# Design review: an antibody Fv against a MafI family immunity protein

The target was a MafI family immunity protein from Bacteroidota, or possibly one domain of it: MKTLVNALLRLIEIAKILGLDDRDLENAKEFLMHNEFGLCFDTIITQMYEYDIEIDNDFYESISKIGERMNLKQESYSFMKELIRDESNVPKPVKDELARIIAGLIE

The starting Fv: VH: QVQLVQSGAEVKKPGASVKVSCKASGYTFTSHDMHWVRQAPGQGLEWMGYINPNNGDTNYHQNFKDRVTMTRDTSISTAYMELSRLRSDDTAVYYCARNLDGSVRFYNLDPWGQGTTVTVSS VL: DIVMSQSPSSLSASVGDRVTITCKSSQSYSGEPLLSNLVAWYQQKPGKSPKLLIYWASYRQSGVPDRFSGSGSGTDFTLTISSLQPEDFATYYCQQLALPLTFGQGTKLEIK

Modelled complex:
């Protein structure tokens, strides 16, 4: 679906900002180009976990809403909770973009 | 309150080295990259590099790569910048500055230390 | 290295004036909205360290008065002070956020 493809492209840009390696981002883009939406999402969140990329609770809630929209079981992304830090500083522009992604998915 | 407090002014001769300290307080020291920026008298700002205080990894600007060493001591929340083989054109105020958004790839610097004046004269 | 070109280099203005300072980058990241906004603005008073005003082109840092605003994307960026106050006379720098970090040459704002 166009809305989900656009959301995943935005998520790839966000992952780049948060520090995910370019090789992982290219792998995620390749899955997306072949309509492997679940593999695209899984690549991003699994590699964020592998590199211990710190997030906050608001970020996790946004990720979980994307997962729910994709009909994924919570177990497929709940490991991301382990990245939540009280002192994590997910940039406000990133959180604002995630909110726009989620608003676009609901429409 | 987040604070960065730097060591005092230094006067050095050409060929010597200088080591500037930057003590952090009011936040988790290991969670934010620490940058070093200098400003020659009457000039603009020149980025020198940064250190990730969690693992000690560094990224130096090419112009300083052969002469700069950035280190930290996590037990006292202190970052260090050492510049060797000093020249008169290294005379500047040297600032430490914290990456606002932790370890994200793109860097906004807040706060800055008060600066350390290094004077290199023959 | 990305070159940041500020204009003007200096500016005289009166309290209450609206002031605009521009910054042009030699290149930008292609693509999405966040990567086209990789600019910060700093204020530096004589003998003091720089202070972050604006990050990601248009986001105001905590504690910065709302008379300061940033705009632009891609290569062209603007800092605006809507009504100058006496404490705003300083040198202003733009910065691009990607490594290696580079700064504009500065804009000195003086009282008329």
């Amino acid at each position: 679906m166009k809305t989900l493809v656009n959301a995943l492209l935005r998520l790839i840009e966000i992952a780049k900002i948060l520090g995910l390696d370019d090789r992982d981002l290219e792998n995620a883009k390749e899955f997306l180009m072949h309509n492997e939406f679940g593999l695209c999402f899984d690549t991003i969140i699994t590699q964020m976990y592998e590199y211990d990329i710190e997030i906050d609770n608001d970020f996790y809630e946004s990720i979980s809403k994307i997962g729910e929209r994709m009909n994924l079981k919570q177990e497929s992304y709940s490991f991301m909770k382990e990245l939540i830090r009280d002192e994590s500083n997910v940039p406000k522009p990133v959180k604002d973009e995630l909110a726009r992604i989620i608003a676009g998915l609901i429409e | 309150q987040v604070q960065l407090v730097q060591s005092g002014a230094e006067v050095k001769k050409p060929g010597a080295s200088v080591k500037v300290s930057c003590k952090a307080s009011g936040y988790t020291f290991t969670s934010h990259d620490m940058h070093w920026v200098r400003q020659a008298p009457g000039q603009g700002l020149e980025w020198m590099g940064y250190i990730n205080p969690n693992n000690g990894d560094t990224n130096y600007h090419q112009n300083f790569k052969d002469r700069v060493t950035m280190t930290r001591d996590t037990s006292i929340s202190t970052a260090y910048m050492e510049l060797s083989r000093l020249r008169s054109d290294d005379t500047a105020v040297y600032y430490c500055a914290r990456n606002l958004d932790g370890s994200v790839r793109f860097y906004n610097l807040d706060p800055w230390g008060q600066g350390t004046t290094v004077t290199v004269s023959s | 290295d990305i070159v940041m070109s500020q204009s003007p280099s200096s500016l005289s203005a009166s309290v209450g004036d609206r002031v605009t300072i521009t910054c042009k980058s030699s290149q930008s990241y292609s693509g999405e909205p966040l990567l086209s906004n990789l600019v910060a603005w700093y204020q530096q008073k004589p003998g003091k360290s720089p202070k972050l005003l604006i990050y990601w082109a248009s986001y105001r840092q905590s504690g910065v008065p709302d008379r300061f605003s940033g705009s632009g994307s891609g290569t062209d960026f603007t800092l605006t002070i809507s009504s100058l106050q006496p404490e705003d006379f300083a040198t202003y720098y733009c910065q691009q956020l990607a490594l290696p970090l580079t700064f504009g040459q500065g804009t000195k704002l003086e009282i008329k």

The site combined helical residues Arg10, Glu13, Lys16, Ile17 and Leu18 with loop residues Glu54 and Glu87 to Pro91, and with Lys92, Pro93, Asp96 and Glu97 in the following helix. It offered nonpolar surface at Ile17, Leu18 and the prolines, among many charged side chains.

Binder residues carry a VH or VL prefix, target residues carry none, and numbering is sequential along each chain. Every structure and binding outcome here was computed, and nothing was measured. Each round was built on, and compared with, the best design so far.

## 1. VH Val104Lys + VL Asn37Lys

VH Val104Lys + VL Asn37Lys was predicted to improve binding greatly, and both changes were carried forward. In CDR-H3, the valine had rested against Leu18 and Pro91. VH Lys104 lay along Leu18 and Asn89 and hydrogen-bonded to the backbones of Glu54 and Ser88, plausibly because its long chain brought an amine within reach of their carbonyls. VL position 37, in CDR-L1, made no stable contact before or after, while VL Leu34 gained Val94. Neither change could be credited alone.

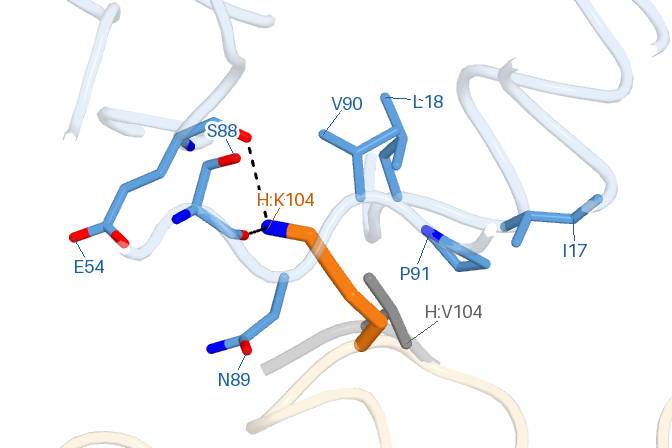
VH Val104Lys near Leu18, Glu54, Ser88 and Asn89, with the old side chain gray, the new one orange and target residues blue. Only one of the repeated predictions is pictured each time, with dashes for its possible hydrogen bonds; some don't hold up in repeat predictions, and the text doesn't count them.

## 2. VH Asp101Leu

Computed binding went down sharply with VH Asp101Leu. Both side chains met Pro91 from CDR-H3. Elsewhere, VH Lys104 lost its bond to Ser88, VL Tyr29 left Lys16, and VL Trp56 gained Val94. These small shifts did not explain so large a drop.

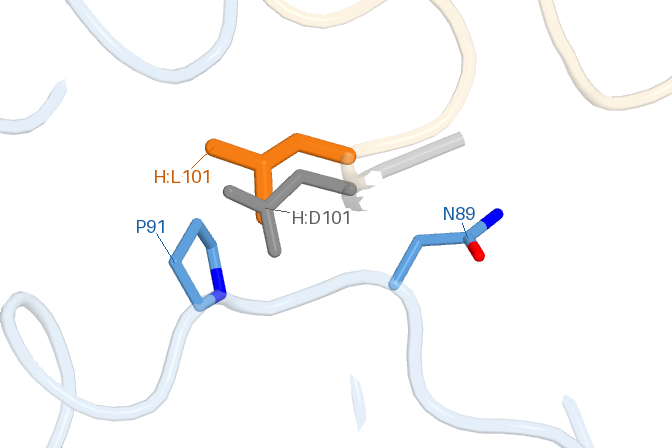
VH Asp101Leu beside Asn89 and Pro91.

## 3. VL Leu35Lys

Predicted affinity was far lower after VL Leu35Lys. This CDR-L1 leucine had nestled against Glu13, Lys16 and Ile17, with its backbone hydrogen-bonded to Glu13. The variant could not be placed reliably on the target. A positive charge probably fitted poorly beside Lys16 and nonpolar Ile17.

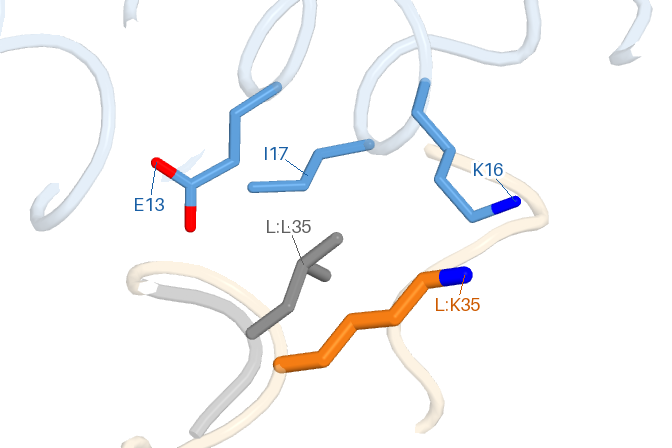
VL Leu35Lys laid onto the earlier design's pose, with Glu13, Lys16 and Ile17.

## 4. VH Lys104Val + VL Pro33Leu

Together, VH Lys104Val + VL Pro33Leu were predicted to impair binding severely. The valine touched only Pro91, giving up Leu18, Asn89 and the bonds to Glu54 and Ser88. In CDR-L1, the new leucine kept the proline's contact with Arg10 and added a backbone hydrogen bond to Glu13, though VL Leu34 stopped packing against Glu13. The result was consistent with a useful role for VH Lys104, but losing the rigid proline may also have mattered.

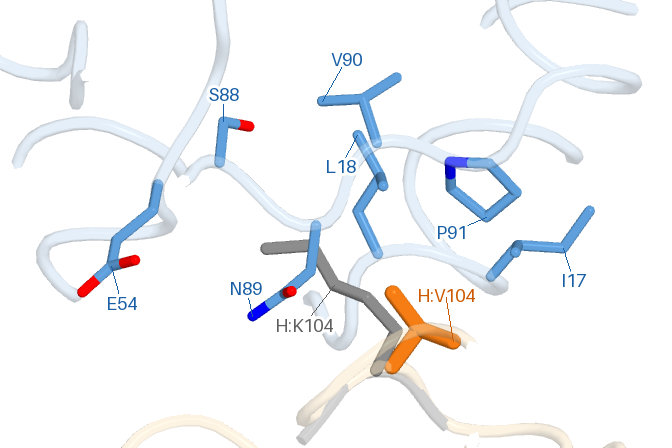
VH Lys104Val among Leu18, Glu54, Ser88, Asn89 and Pro91.

## 5. VL Tyr59Glu

With VL Tyr59Glu, computed binding went down steeply. The CDR-L2 tyrosine had covered Lys92, Pro93 and Asp96 and hydrogen-bonded to Asp96. No dependable binding arrangement emerged for the variant. Glutamate removed the ring and would have brought a negative charge near Asp96, either of which could have contributed.

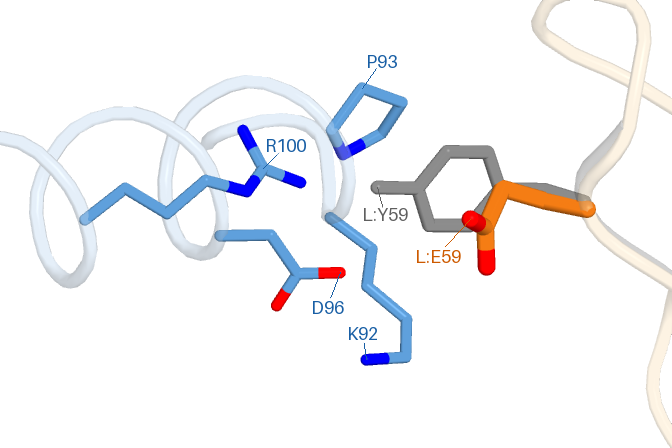
VL Tyr59Glu overlaid on the earlier design's pose, near Lys92, Pro93 and Asp96.

## 6. VH Phe106Trp

VH Phe106Trp lowered predicted affinity. The larger CDR-H3 ring kept the contact with Ile17 and added a hydrogen bond to its backbone. However, VH Lys104 lost its hold on Glu54, Ser88 and Asn89, suggesting that accommodating tryptophan disturbed the rest of the loop.

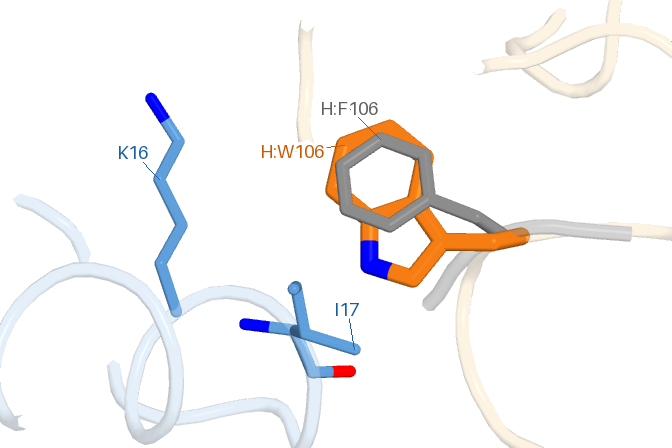
VH Phe106Trp next to Lys16 and Ile17.

## 7. VL Tyr59Trp

VL Tyr59Trp was predicted to impair binding heavily. As with glutamate, the model gave no trustworthy placement. An aromatic ring alone was apparently insufficient: tyrosine's size and hydroxyl position may have let it lie on Lys92 and Pro93 while bonding to Asp96.

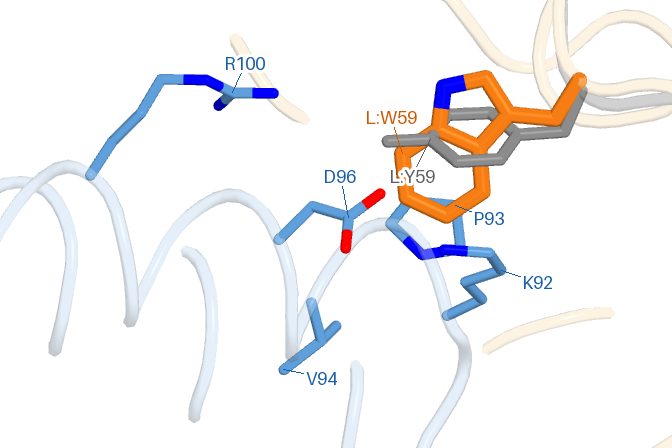
VL Tyr59Trp superimposed on the earlier design's pose, with Lys92, Pro93 and Asp96.

## 8. VL Glu32Tyr

Predicted affinity was much lower for VL Glu32Tyr. The CDR-L1 glutamate had touched Glu13 despite their like charges, and tyrosine kept that contact without the repulsion. VH Lys104 lost its Ser88 bond and VL Tyr29 lost Lys16, but the contacts offered no clear reason for the size of the penalty.

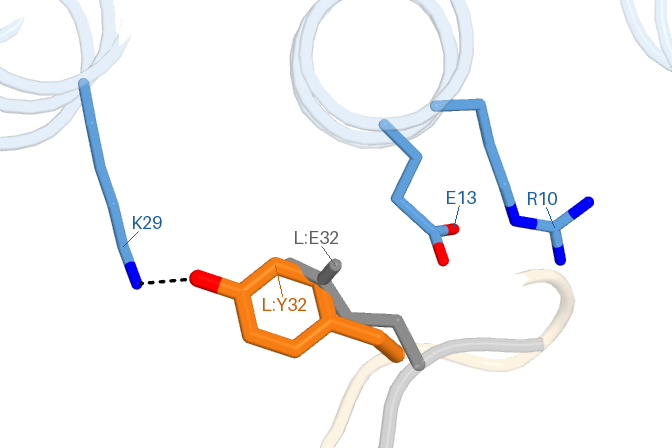
VL Glu32Tyr with Arg10, Glu13 and Lys29.

## 9. VL Leu97Gly

VL Leu97Gly left computed binding about the same and was not kept. Neither residue engaged the target consistently from CDR-L3. VH Phe106 gained Pro91 and VL Leu34 gained Arg10 and Ile14, while VH Thr28 lost its bond to Glu87. The Ser88 and Lys16 losses of rounds 2 and 8 recurred, so they alone were unlikely to explain those drops.

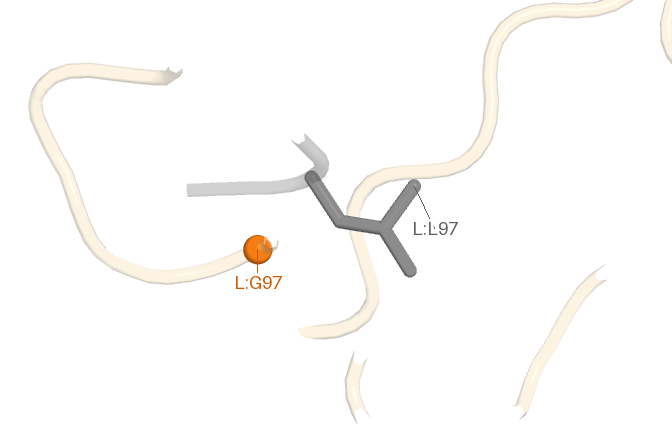
VL Leu97Gly, with no target residue close enough to be drawn.

## 10. VH Phe106Ile

Computed binding went down with VH Phe106Ile. Isoleucine retained Ile17 and also reached Pro91, and other binder residues picked up Gly19, Ile14 and Val94. Meanwhile VH Lys104 lost its Ser88 bond, and both VH Arg105 and VL Tyr29 parted from Lys16. Taken with round 6, this suggested that phenylalanine fitted Ile17 better than a larger ring or a branched chain.

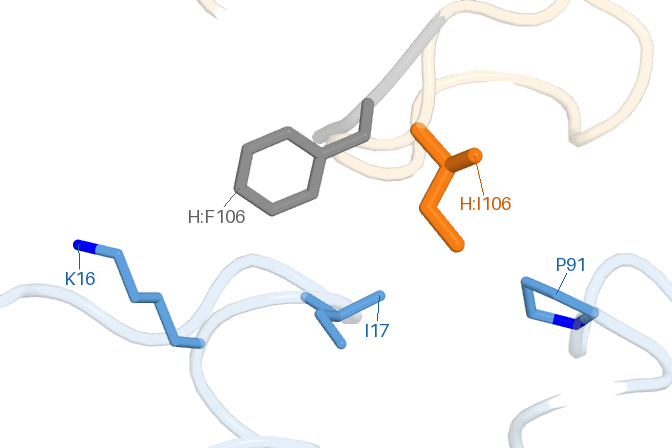
VH Phe106Ile beside Lys16, Ile17 and Pro91.

## 11. VH Ser31Lys

Predicted affinity was essentially unchanged by VH Ser31Lys, and the serine stayed. From CDR-H1 it had only grazed Glu87 and Asn89. Lysine formed a salt bridge with Glu54, leaned on Glu87 and made a backbone hydrogen bond to Asn89. The cost of desolvating and ordering a flexible side chain may have cancelled these gains.

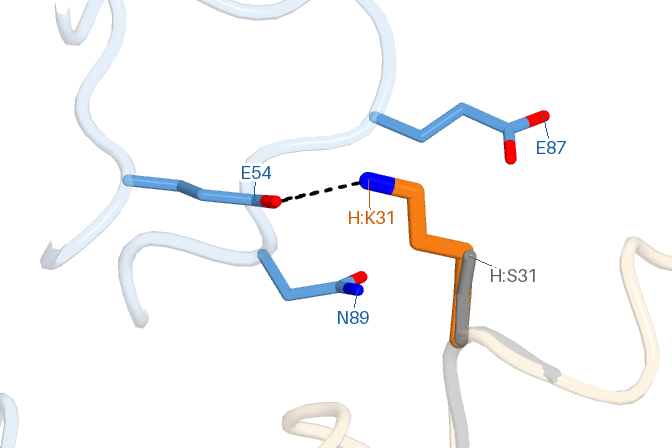
VH Ser31Lys with Glu54, Glu87 and Asn89.

## 12. VH Asp101Trp

VH Asp101Trp was predicted to improve binding and became part of the best design so far. Tryptophan, like aspartate, contacted Pro91. VH Phe106 now reached Pro91 too, VH Arg105 gained Gly19 and VL Leu34 gained Arg10. The close approach of like charges between VL Glu32 and Glu13 disappeared, as did contacts from VH Arg105 and VL Tyr29 to Lys16. Since leucine had fared badly here, the benefit probably reflected a broad aromatic face against proline more than hydrophobicity alone.

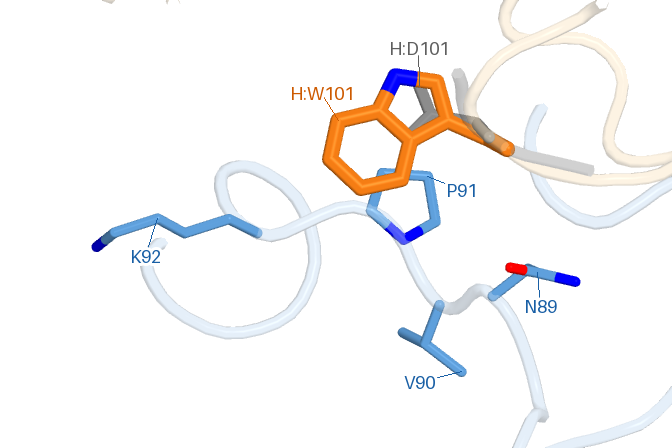
VH Asp101Trp alongside Asn89, Val90, Pro91 and Lys92.

## 13. VL Leu34Arg

VL Leu34Arg sent computed binding far down. The CDR-L1 leucine had sat among Arg10, Glu13, Ile14 and Glu97, its backbone bonded to Glu13. The variant's position on the target was uncertain. Despite the nearby glutamates, a long cationic side chain probably suited neither Ile14 nor Arg10.

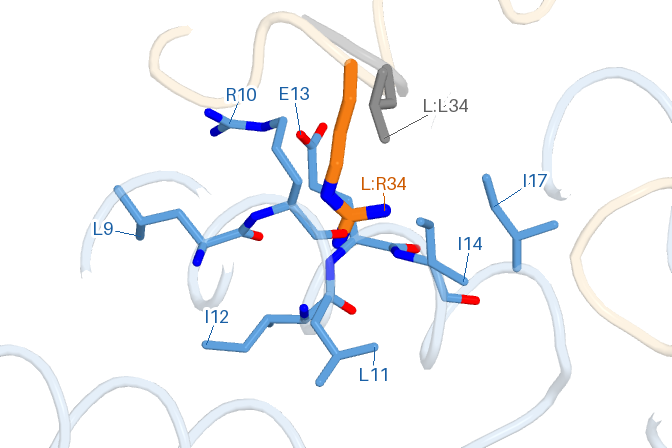
VL Leu34Arg laid onto the earlier design's pose, near Arg10, Glu13, Ile14 and Ile17.

## 14. VH Lys104Arg

Predicted affinity was lower with VH Lys104Arg. Arginine preserved the Leu18 packing and the bonds to Glu54 and Ser88, and added one to the Leu18 backbone. It lost Asn89, however, and VH Arg105 lost Gly19. With charge conserved, the slimmer tip of lysine seemed the better fit.

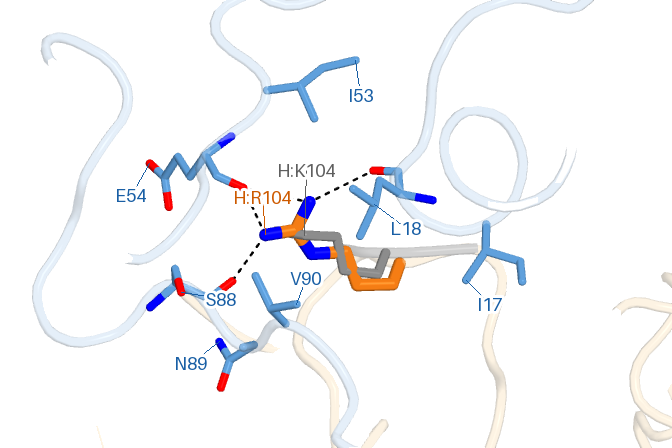
VH Lys104Arg among Leu18, Glu54, Ser88 and Asn89.

## 15. VL Lys37Tyr + VL Tyr55Asp

The pair VL Lys37Tyr + VL Tyr55Asp was predicted to impair binding greatly. VL Lys37 had just brushed Glu97, and its replacement made no lasting contact. The framework residue VL Tyr55 had rested on Pro93, which aspartate scarcely reached. VH Arg105 gained a bond to the Lys16 backbone, while VL Leu35 stopped packing against Glu13. Uncovering Pro93 was a plausible cause, but the changes were not tested separately.

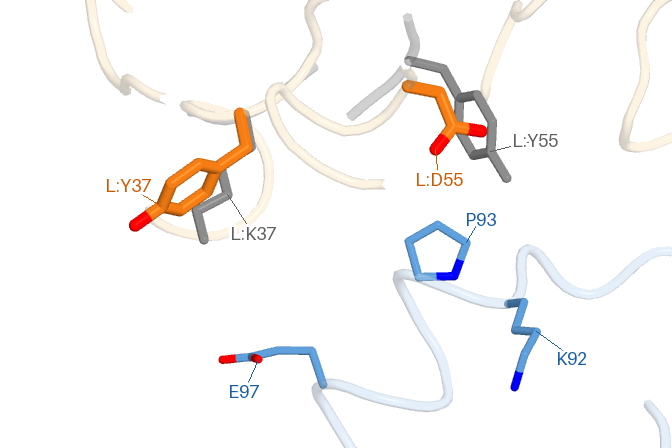
VL Lys37Tyr + VL Tyr55Asp with Lys92, Pro93 and Glu97.

## 16. VL Tyr55Ile

Computed binding went down a long way after VL Tyr55Ile. Isoleucine still touched Pro93, and the only contact lost was between VH Lys104 and Asn89. That did little to explain the result, although a flat tyrosine ring may have matched proline better than a branched chain.

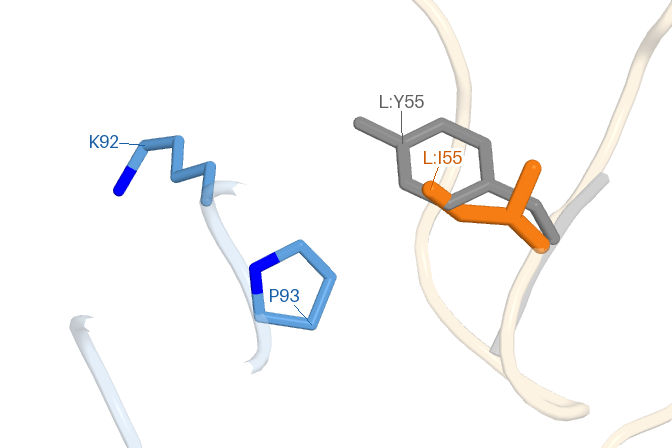
VL Tyr55Ile beside Lys92 and Pro93.

## The resulting design

The best design overall came from round 12 and carried VH Asp101Trp + VH Val104Lys + VL Asn37Lys. Its predicted affinity was far higher than that of the start, and its interface was modelled with confidence.

Its sequence: VH: QVQLVQSGAEVKKPGASVKVSCKASGYTFTSHDMHWVRQAPGQGLEWMGYINPNNGDTNYHQNFKDRVTMTRDTSISTAYMELSRLRSDDTAVYYCARNLWGSKRFYNLDPWGQGTTVTVSS VL: DIVMSQSPSSLSASVGDRVTITCKSSQSYSGEPLLSKLVAWYQQKPGKSPKLLIYWASYRQSGVPDRFSGSGSGTDFTLTISSLQPEDFATYYCQQLALPLTFGQGTKLEIK

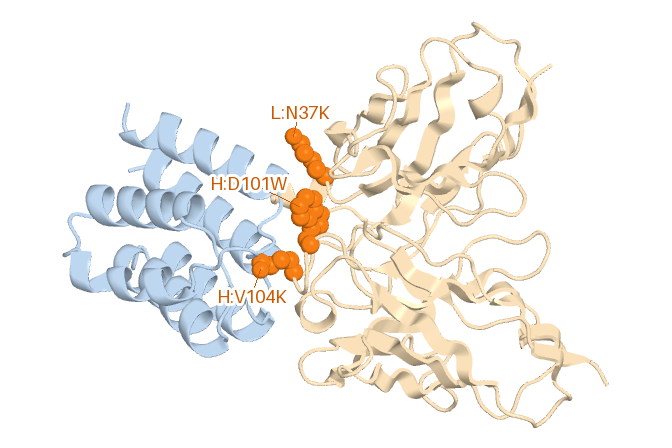
The whole final complex, with the target pale blue, the binder pale orange and side chains that differ from the start as orange spheres.

## What this target wants from a binder

The predictions favored aromatic rings over Ile17, Pro91 and Pro93: tryptophan at VH 101, phenylalanine at VH 106, and tyrosines at VL 55 and VL 59, the latter also bonding to Asp96. They favored leucines at VL 34 and VL 35 against the helix around Glu13, and lysine over arginine at VH 104, reaching the Glu54 and Ser88 backbones. VH Thr28, VH Arg105 and VL Trp56 also formed part of the interface but were never varied.

The predictions argued against positive charges in place of the CDR-L1 leucines, branched aliphatic residues at VH 101, VH 106 or VL 55, tryptophan at VH 106 or VL 59, and glutamate at VL 59. Single contacts were a poor guide: a new salt bridge from VH 31 left computed binding level, and replacing the seemingly repulsive VL Glu32 with tyrosine lowered it sharply.